# Minibinder design against cytosine deaminase

The target was cytosine deaminase.

Target sequence: MAPHDLPEPRMITTPDYQALLQTAIAEARQGLAEGGVPIGAALYHNDGRLLGCGHNRRVQEGDPSVHGETDAFRKAGRQRRYQDTIMVTTLAPCWYCSGLVRQFNIGTVVVGESRTFQGGIDWLRENGVNVIDLDSQECVDLLGGFIAQYPEIWNEDIGE

Starting binder: RKPFKMDDIEIDEDMSFEELKEAAKELGAEFRRELKRTGDEAVRDRHIELMDRIIELKEKYLQ

Modelled complex:
Amino acid sequence: MAPHDLPEPRMITTPDYQALLQTAIAEARQGLAEGGVPIGAALYHNDGRLLGCGHNRRVQEGDPSVHGETDAFRKAGRQRRYQDTIMVTTLAPCWYCSGLVRQFNIGTVVVGESRTFQGGIDWLRENGVNVIDLDSQECVDLLGGFIAQYPEIWNEDIGE
Amino acid sequence: RKPFKMDDIEIDEDMSFEELKEAAKELGAEFRRELKRTGDEAVRDRHIELMDRIIELKEKYLQ
């Protein structure tokens, strides 16, 4: 009997969402260090495996379609199913990224904050997505600091 | 022993604005690789430290 036939430790039923958020925050700080909008995201499996992480690249790549969520999603590579995944993001997902969550049946969305931008989280909840808002002051301050310095870039990112 | 390959990438006070941006990109690629491979929280902590240092150094070019 090979060792991999033994039970593997599994993530408990209540993930440490604050710990998962730290990966999204690390990506957001990466984006800021690169000169871009500090919004980061990570896609995790419910068992605690990191599948992919990324950040907004509107400035870095000149591509406004690259949001933190879409960057994390593409960097996760092809998954066969997403029902048992968690999209963690520093800011509530906009309508576009909320559509990504629903299209692929991502089961859980963890947001660092929704004060700066509420996005599509009400629609996600109405459609059976488990939305957890951590109301992180760190995330609010990080994005808020950027908006104070570069309001025009932020306005572009939200279509204003 | 170096704990992470991220430590092989130099961040120097004398680096230009463009060099700092390139360093951030290289560190980001290494960060994602190491975190995905190991799941080690120390990788995130180190990456945040390095990004914060780059952000600090870039401020001298922003006014």

All structures and effects on binding described here were computed, and none was tested by experiment.

## Trial 1: M51E

M51, on the binder's second helix, packed against target R29, Q30 and A33. M51E yielded a binder predicted to grip the target far less firmly than the starting design, which remained the current lead. The variant could not be placed reliably on the target. Glutamate probably put a charge where it would be shielded from water, in a spot suited to methionine's nonpolar chain.

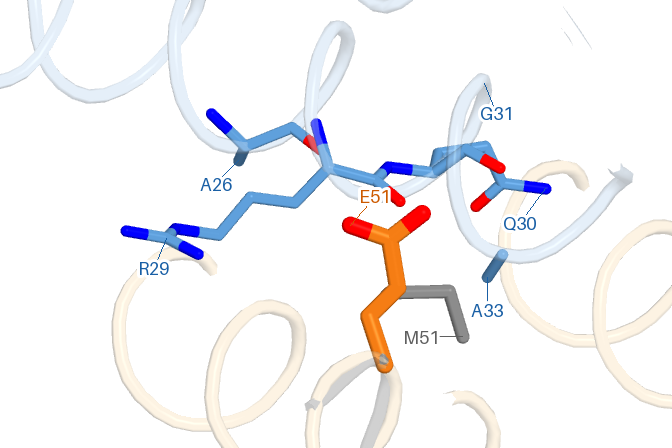
M51E overlaid on the earlier pose near target R29, Q30 and A33, with the old side chain gray, the new one orange and target residues blue. Only one of the repeated predictions is pictured each time, with dashes for its possible hydrogen bonds; the text counts only contacts that most of the models share.

## Trial 2: I48M

Binder I48, one turn earlier on that helix, rested on target A26 and R29. With I48M swapped in, the design ended up a much weaker binder in the model. No dependable binding mode emerged. Methionine is also hydrophobic, so the site likely depended on isoleucine's compact, branched shape.

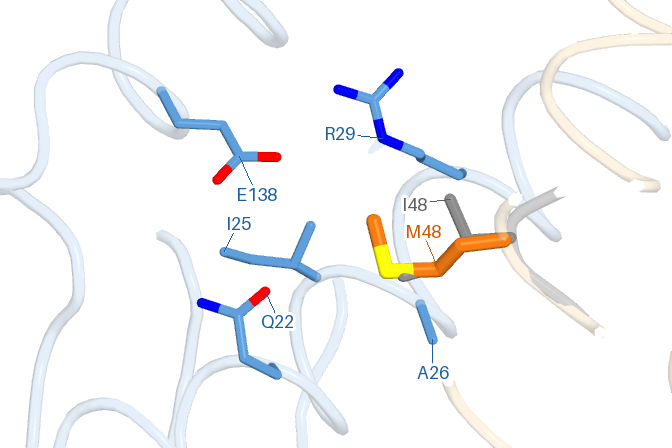
I48M beside target I25, A26 and R29.

## Trial 3: R44H

R44, early in the binder's second helix, lay against target Q22 and T23 and hydrogen-bonded to T23 and the A19 backbone. Following R44H, the binder was expected to bind much less tightly, and its position on the target became uncertain. The rigid, polar ring may have sat poorly against this helix while lacking arginine's reach.

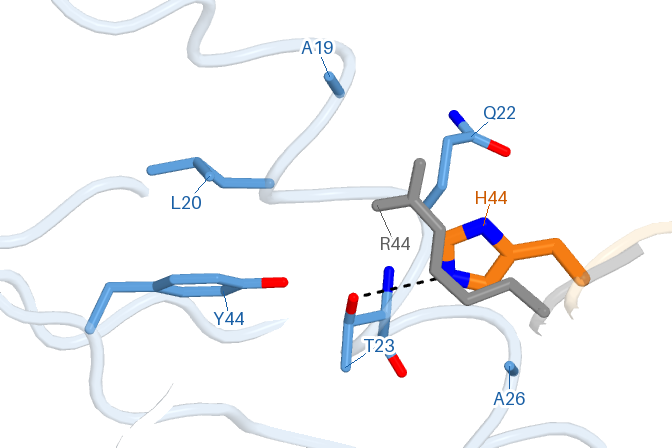
R44H near target A19, Q22 and T23.

## Trial 4: F31E/I48L

F31, on the binder's first helix, covered target A26 and E27, while binder I48 touched target A26 and R29. Our model estimated that F31E/I48L greatly diminished binding, and it found no convincing arrangement of the complex. Replacing an aromatic ring with an acid beside target E27 could cause repulsion, and leucine branches differently from isoleucine. The two effects could not be separated.

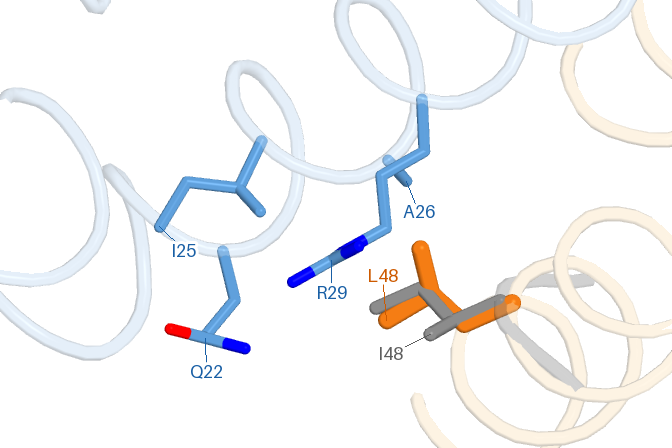
I48L overlaid on the earlier pose near target A26 and R29.

## Trial 5: L62E

L62, in the binder's C-terminal tail, only grazed target Y150. For predicted binding, L62E was beneficial, and the variant became the current lead.

E62 formed a hydrogen bond to target Y150. Binder K21 also gained contact with target E34, and binder K58 traded its hydrogen bond to the target A33 backbone for packing on that residue. A carboxylate probably suited this edge position better than a leucine with little to pack against.

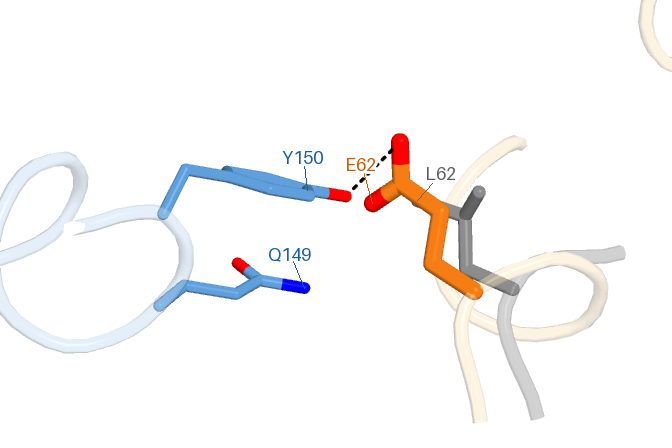
L62E beside target Q149 and Y150.

## Trial 6: R32Y/K58L

R32, on the binder's first helix, formed a salt bridge with target E27 and packed on C53 and K75, close to the like charge of R57. K58, late in the second helix, leaned on target A33. Predicted affinity for R32Y/K58L was severely compromised, with no trustworthy pose. Tyrosine could not have kept the salt bridge, a plausible cause, although K58L may also have contributed.

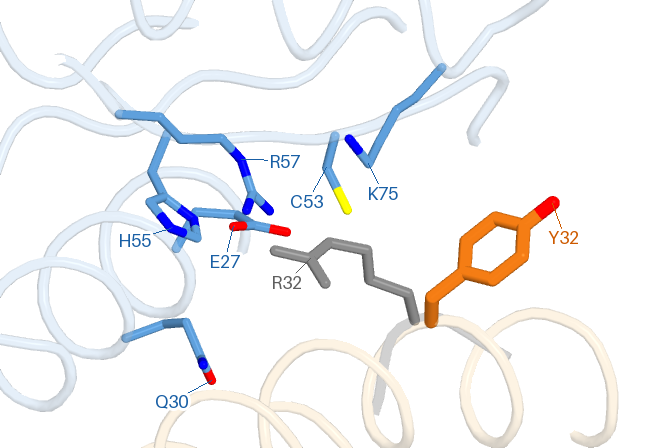
R32Y overlaid on the earlier pose near target E27, C53, H55, R57 and K75.

## Trial 7: R44Q

Binder R44 still reached the target A19 backbone and lay along Q22 and T23. R44Q yielded a binder computed to grip far less firmly than the current lead, and the model did not settle on a complex. Like histidine, glutamine may have brought a polar group against the helix without reproducing arginine's hydrogen bonds.

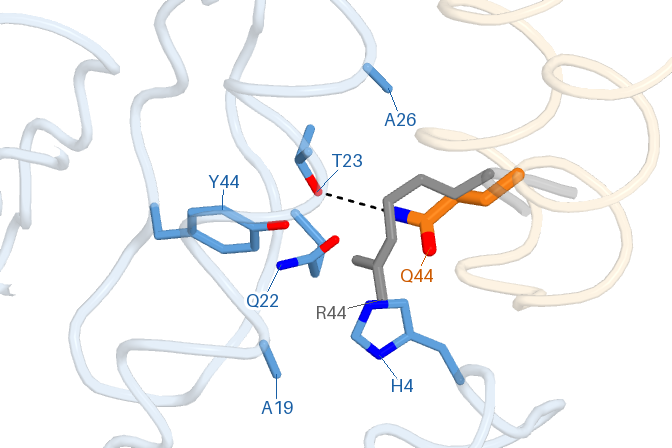
R44Q near target A19, Q22 and T23.

## Trial 8: R44V

This substitution again replaced the binder arginine that contacted target A19, Q22 and T23. With R44V swapped in, the design ended up a stronger predicted binder and became the current lead, now carrying R44V/L62E.

V44 simply packed on target Q22, so arginine's hydrogen bonds were dispensable. A small nonpolar side chain likely fitted the gap without leaving a polar group in need of a partner.

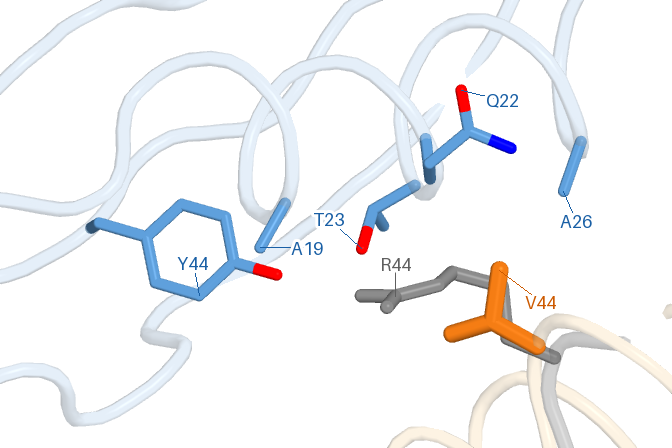
R44V near target A19, Q22, T23 and A26.

## Trial 9: K21L/V44I

K21, on the binder's first helix, touched target E34, and binder V44 touched target Q22. Following K21L/V44I, the binder was predicted to bind less tightly than the current lead.

L21 kept the E34 contact and I44 reached target T23 as well as Q22, but binder L35 lost target T23 and binder R32 lost target K75. The larger residue at position 44 may have nudged its neighbors away, though K21L was not tested alone.

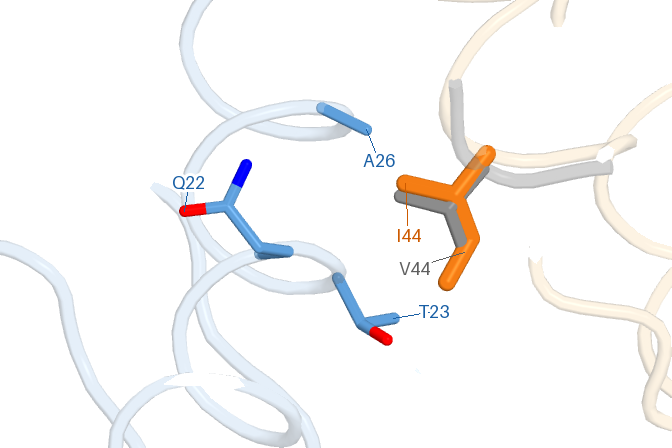
V44I beside target Q22, T23 and A26.

## Trial 10: I55W

I55, on the binder's second helix, sat against target R29, L32 and A33. Our model estimated that I55W sharply diminished binding. It gave no credible docked structure, probably because the indole ring was too large for this shallow patch.

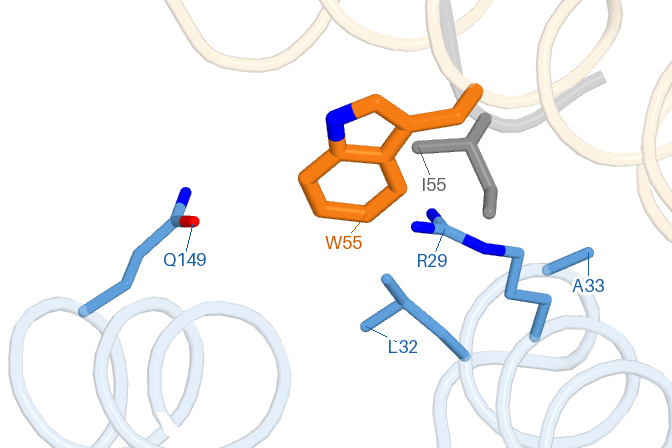
I55W near target R29, L32, A33 and Q149.

## Trial 11: I54F

The neighboring binder residue, I54, packed only on target A33. For modeled binding, I54F was essentially inconsequential, and the current lead was kept. F54 hardly reached A33, and binder A24 lost its contact with that residue. Position 54 seemed peripheral enough to accommodate a ring without profiting from it.

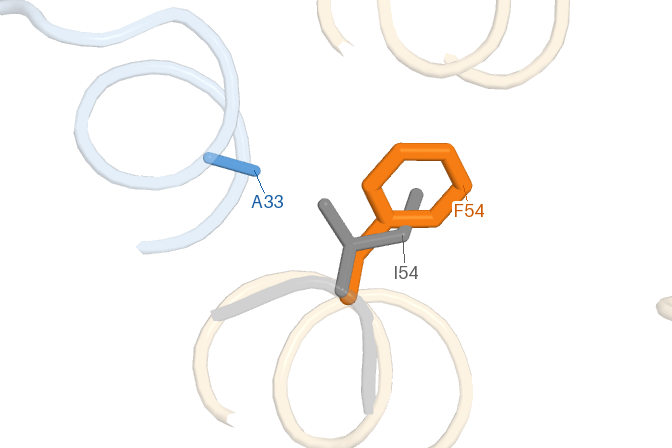
I54F beside target A33.

## Trial 12: K21G/V44L

Binder K21 lay against target E34, and binder V44 against target Q22. Expected affinity for K21G/V44L was heavily compromised.

G21 made no lasting target contact, L44 touched target Q22 and T23, and binder I55 slipped off target R29. Glycine removes the side chain and tends to destabilize helices, while leucine may have crowded position 44. Either could have been responsible.

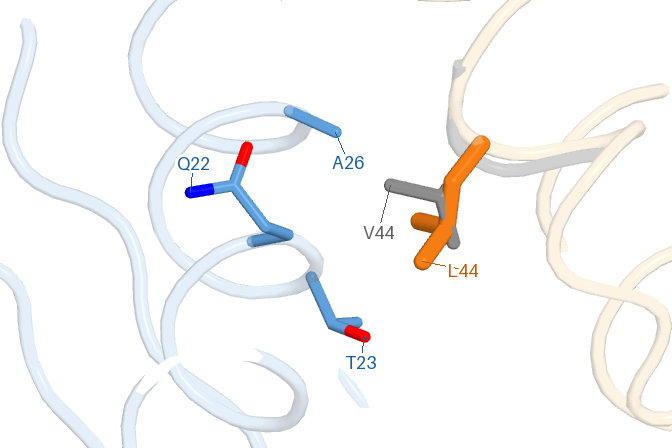
V44L beside target Q22, T23 and A26.

## Trial 13: I55V

Binder I55 spanned target R29, L32 and A33. I55V yielded a binder predicted to grip about as firmly as the current lead, which stayed in place.

V55 held L32 and A33 but no longer reached R29. Binder M51 gained packing on target A33, and binder K58 switched to a hydrogen bond with its backbone. A smaller branched residue apparently preserved the packing that mattered.

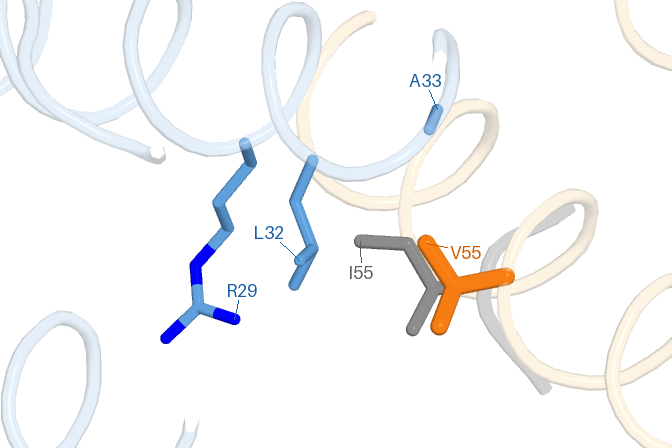
I55V beside target R29, L32 and A33.

## Trial 14: I48F

Binder I48 lay over target A26 and R29. With I48F swapped in, the design ended up a far weaker binder by prediction.

F48 touched target I25 and A26 and left R29. Packing was also lost between binder D52 and target R29, binder I54 and target A33, and binder K21 and target E34, despite some gains elsewhere. The ring likely shifted the binder, again suggesting a site sensitive to shape.

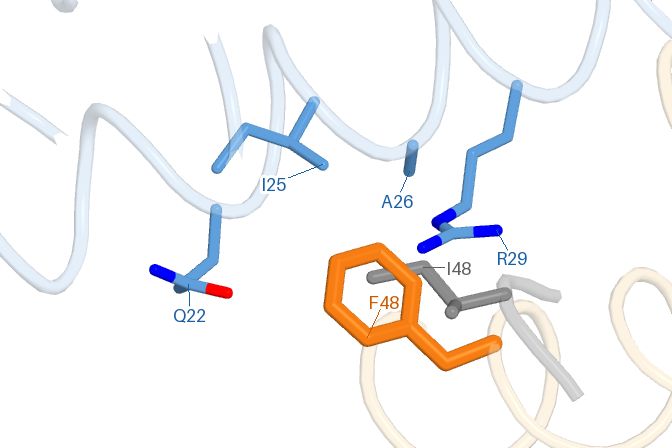
I48F near target I25, A26 and R29.

## Trial 15: K21Y/L35K

On the binder's first helix, K21 contacted target E34, and L35 packed on target T23 and L50. Following K21Y/L35K, the binder was expected to bind much less tightly, and its placement was unresolved. A charged lysine against target L50 was a likely liability, but the tyrosine's share remained unknown.

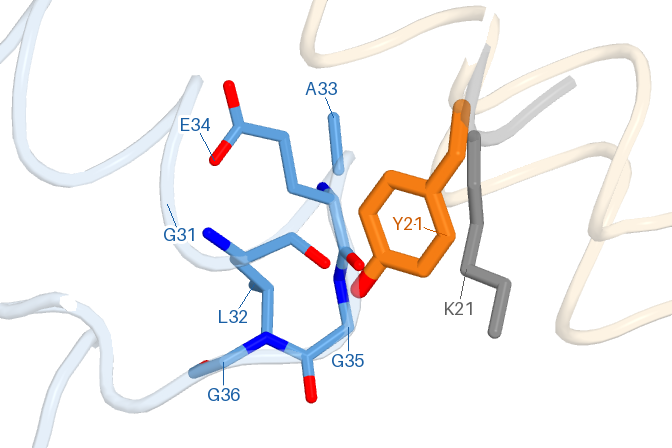
K21Y overlaid on the earlier pose near target A33, E34 and G35.

## Trial 16: K58F

Binder K58 rested on target A33. Our model estimated that K58F strongly diminished binding.

F58 still packed on A33, but binder K21, R32 and I55 lost their contacts with target E34, K75 and R29, respectively. Phenylalanine cannot donate a side-chain hydrogen bond to the exposed backbone at this helix end, as lysine did in some models. The contacts only partly explained so large a drop.

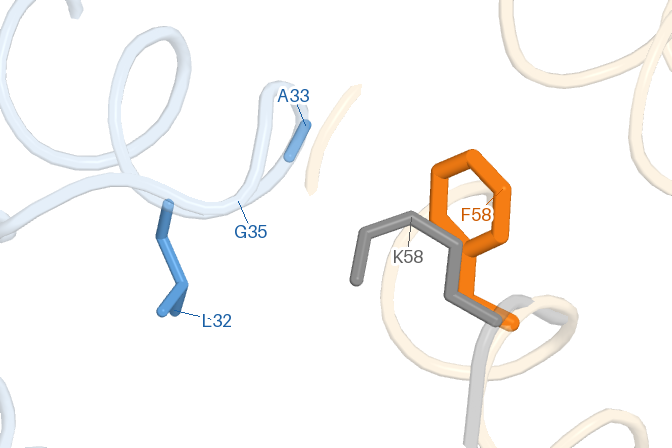
K58F beside target L32, A33 and G35.

## Trial 17: K36Q

K36, late in the binder's first helix, hydrogen-bonded to the backbone of target L51. For predicted binding, K36Q made little difference, and it was not carried forward.

Q36 bonded to the target L50 backbone instead, while binder A24, R32 and L35 lost contacts with target Q30, K75 and T23, respectively. The positive charge at position 36 therefore seemed unnecessary.

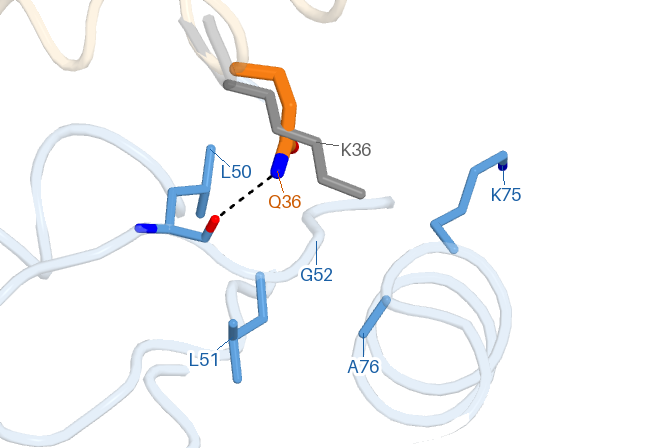
K36Q near target L50, L51 and G52.

## Trial 18: K21I/K36M

Binder K21 touched target E34, and binder K36 bonded to the target L51 backbone. Computed affinity for K21I/K36M was improved, and this variant became the current lead.

I21 kept the E34 contact, and M36 packed on target L50 and L51. Binder M51 gained target A33 and binder K58 bonded to the target L32 backbone, while binder L35 lost target T23. Methionine's flexible nonpolar chain plausibly suited the leucines, but neither substitution was isolated, so the gain belonged to the pair.

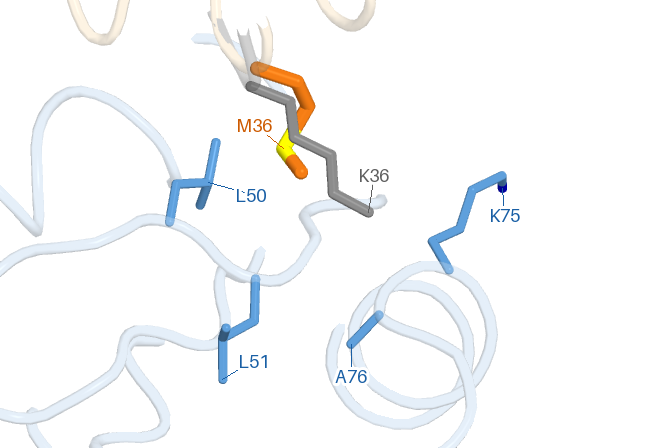
K36M near target L50, L51, K75 and A76.

## Trial 19: M36Y/I55L

Binder M36 lay on target L50 and L51, and binder I55 on target L32 and A33. M36Y/I55L yielded a binder predicted to grip far less firmly than the current lead.

Y36 packed on target L50 and G52 and hydrogen-bonded to the C53 backbone, leaving L51. L55 kept its predecessor's partners, while binder I54 lost target A33. The ring's bulk or leucine's different branching may have strained the fit, but the contacts did not show which.

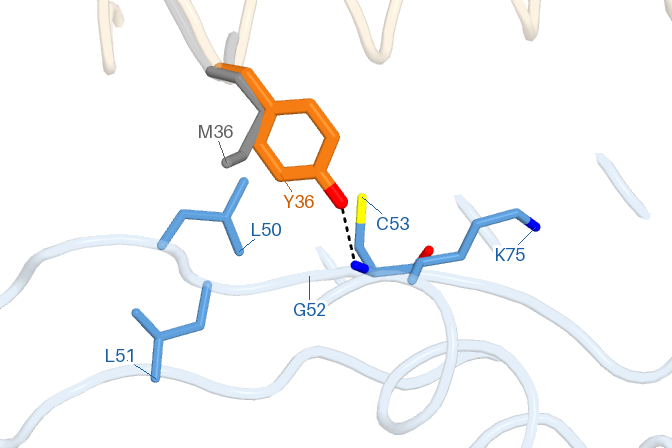
M36Y near target L50, L51, G52 and C53.

## Final design

The best design came from trial 18 and carried K21I/K36M/R44V/L62E. It was predicted to bind far better than the starting design, with a confidently modeled interface.

Final binder: RKPFKMDDIEIDEDMSFEELIEAAKELGAEFRRELMRTGDEAVVDRHIELMDRIIELKEKYEQ

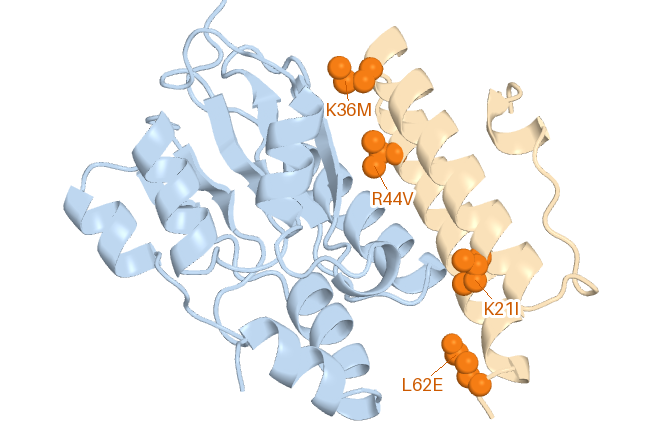
The final complex, with the target pale blue, the binder pale orange and side chains that differ from the start as orange spheres.

## What the predictions favored

The interface centered on the target helix from Q22 to E34, covered by binder F31, I48, M51 and I55. The predictions favored nonpolar side chains of closely matched size: isoleucine at 48, methionine at 51, and isoleucine or valine at 55. At 44, against target Q22, valine did best. Polar contacts accompanied this packing, with salt bridges from binder R32 to target E27 and binder D52 to target R29, and hydrogen bonds from binder H47 and the A24 backbone to target Q30. Position 52 and those hydrogen bonds were not probed directly.

At the edges, the models favored lysine at binder position 58, by the backbone of target L32 and A33, and nonpolar L35 and M36 against target L50, with M36 introduced alongside I21. Glutamate at 62 helped, although its bond to target Y150 was not among the final model's contacts.

The predictions argued against glutamate at 51, methionine at 48, aromatic rings at 48, 55 or 58, and histidine or glutamine at 44. Paired substitutions also cast doubt on charges at 31 or 35, loss of R32, and isoleucine or leucine at 44.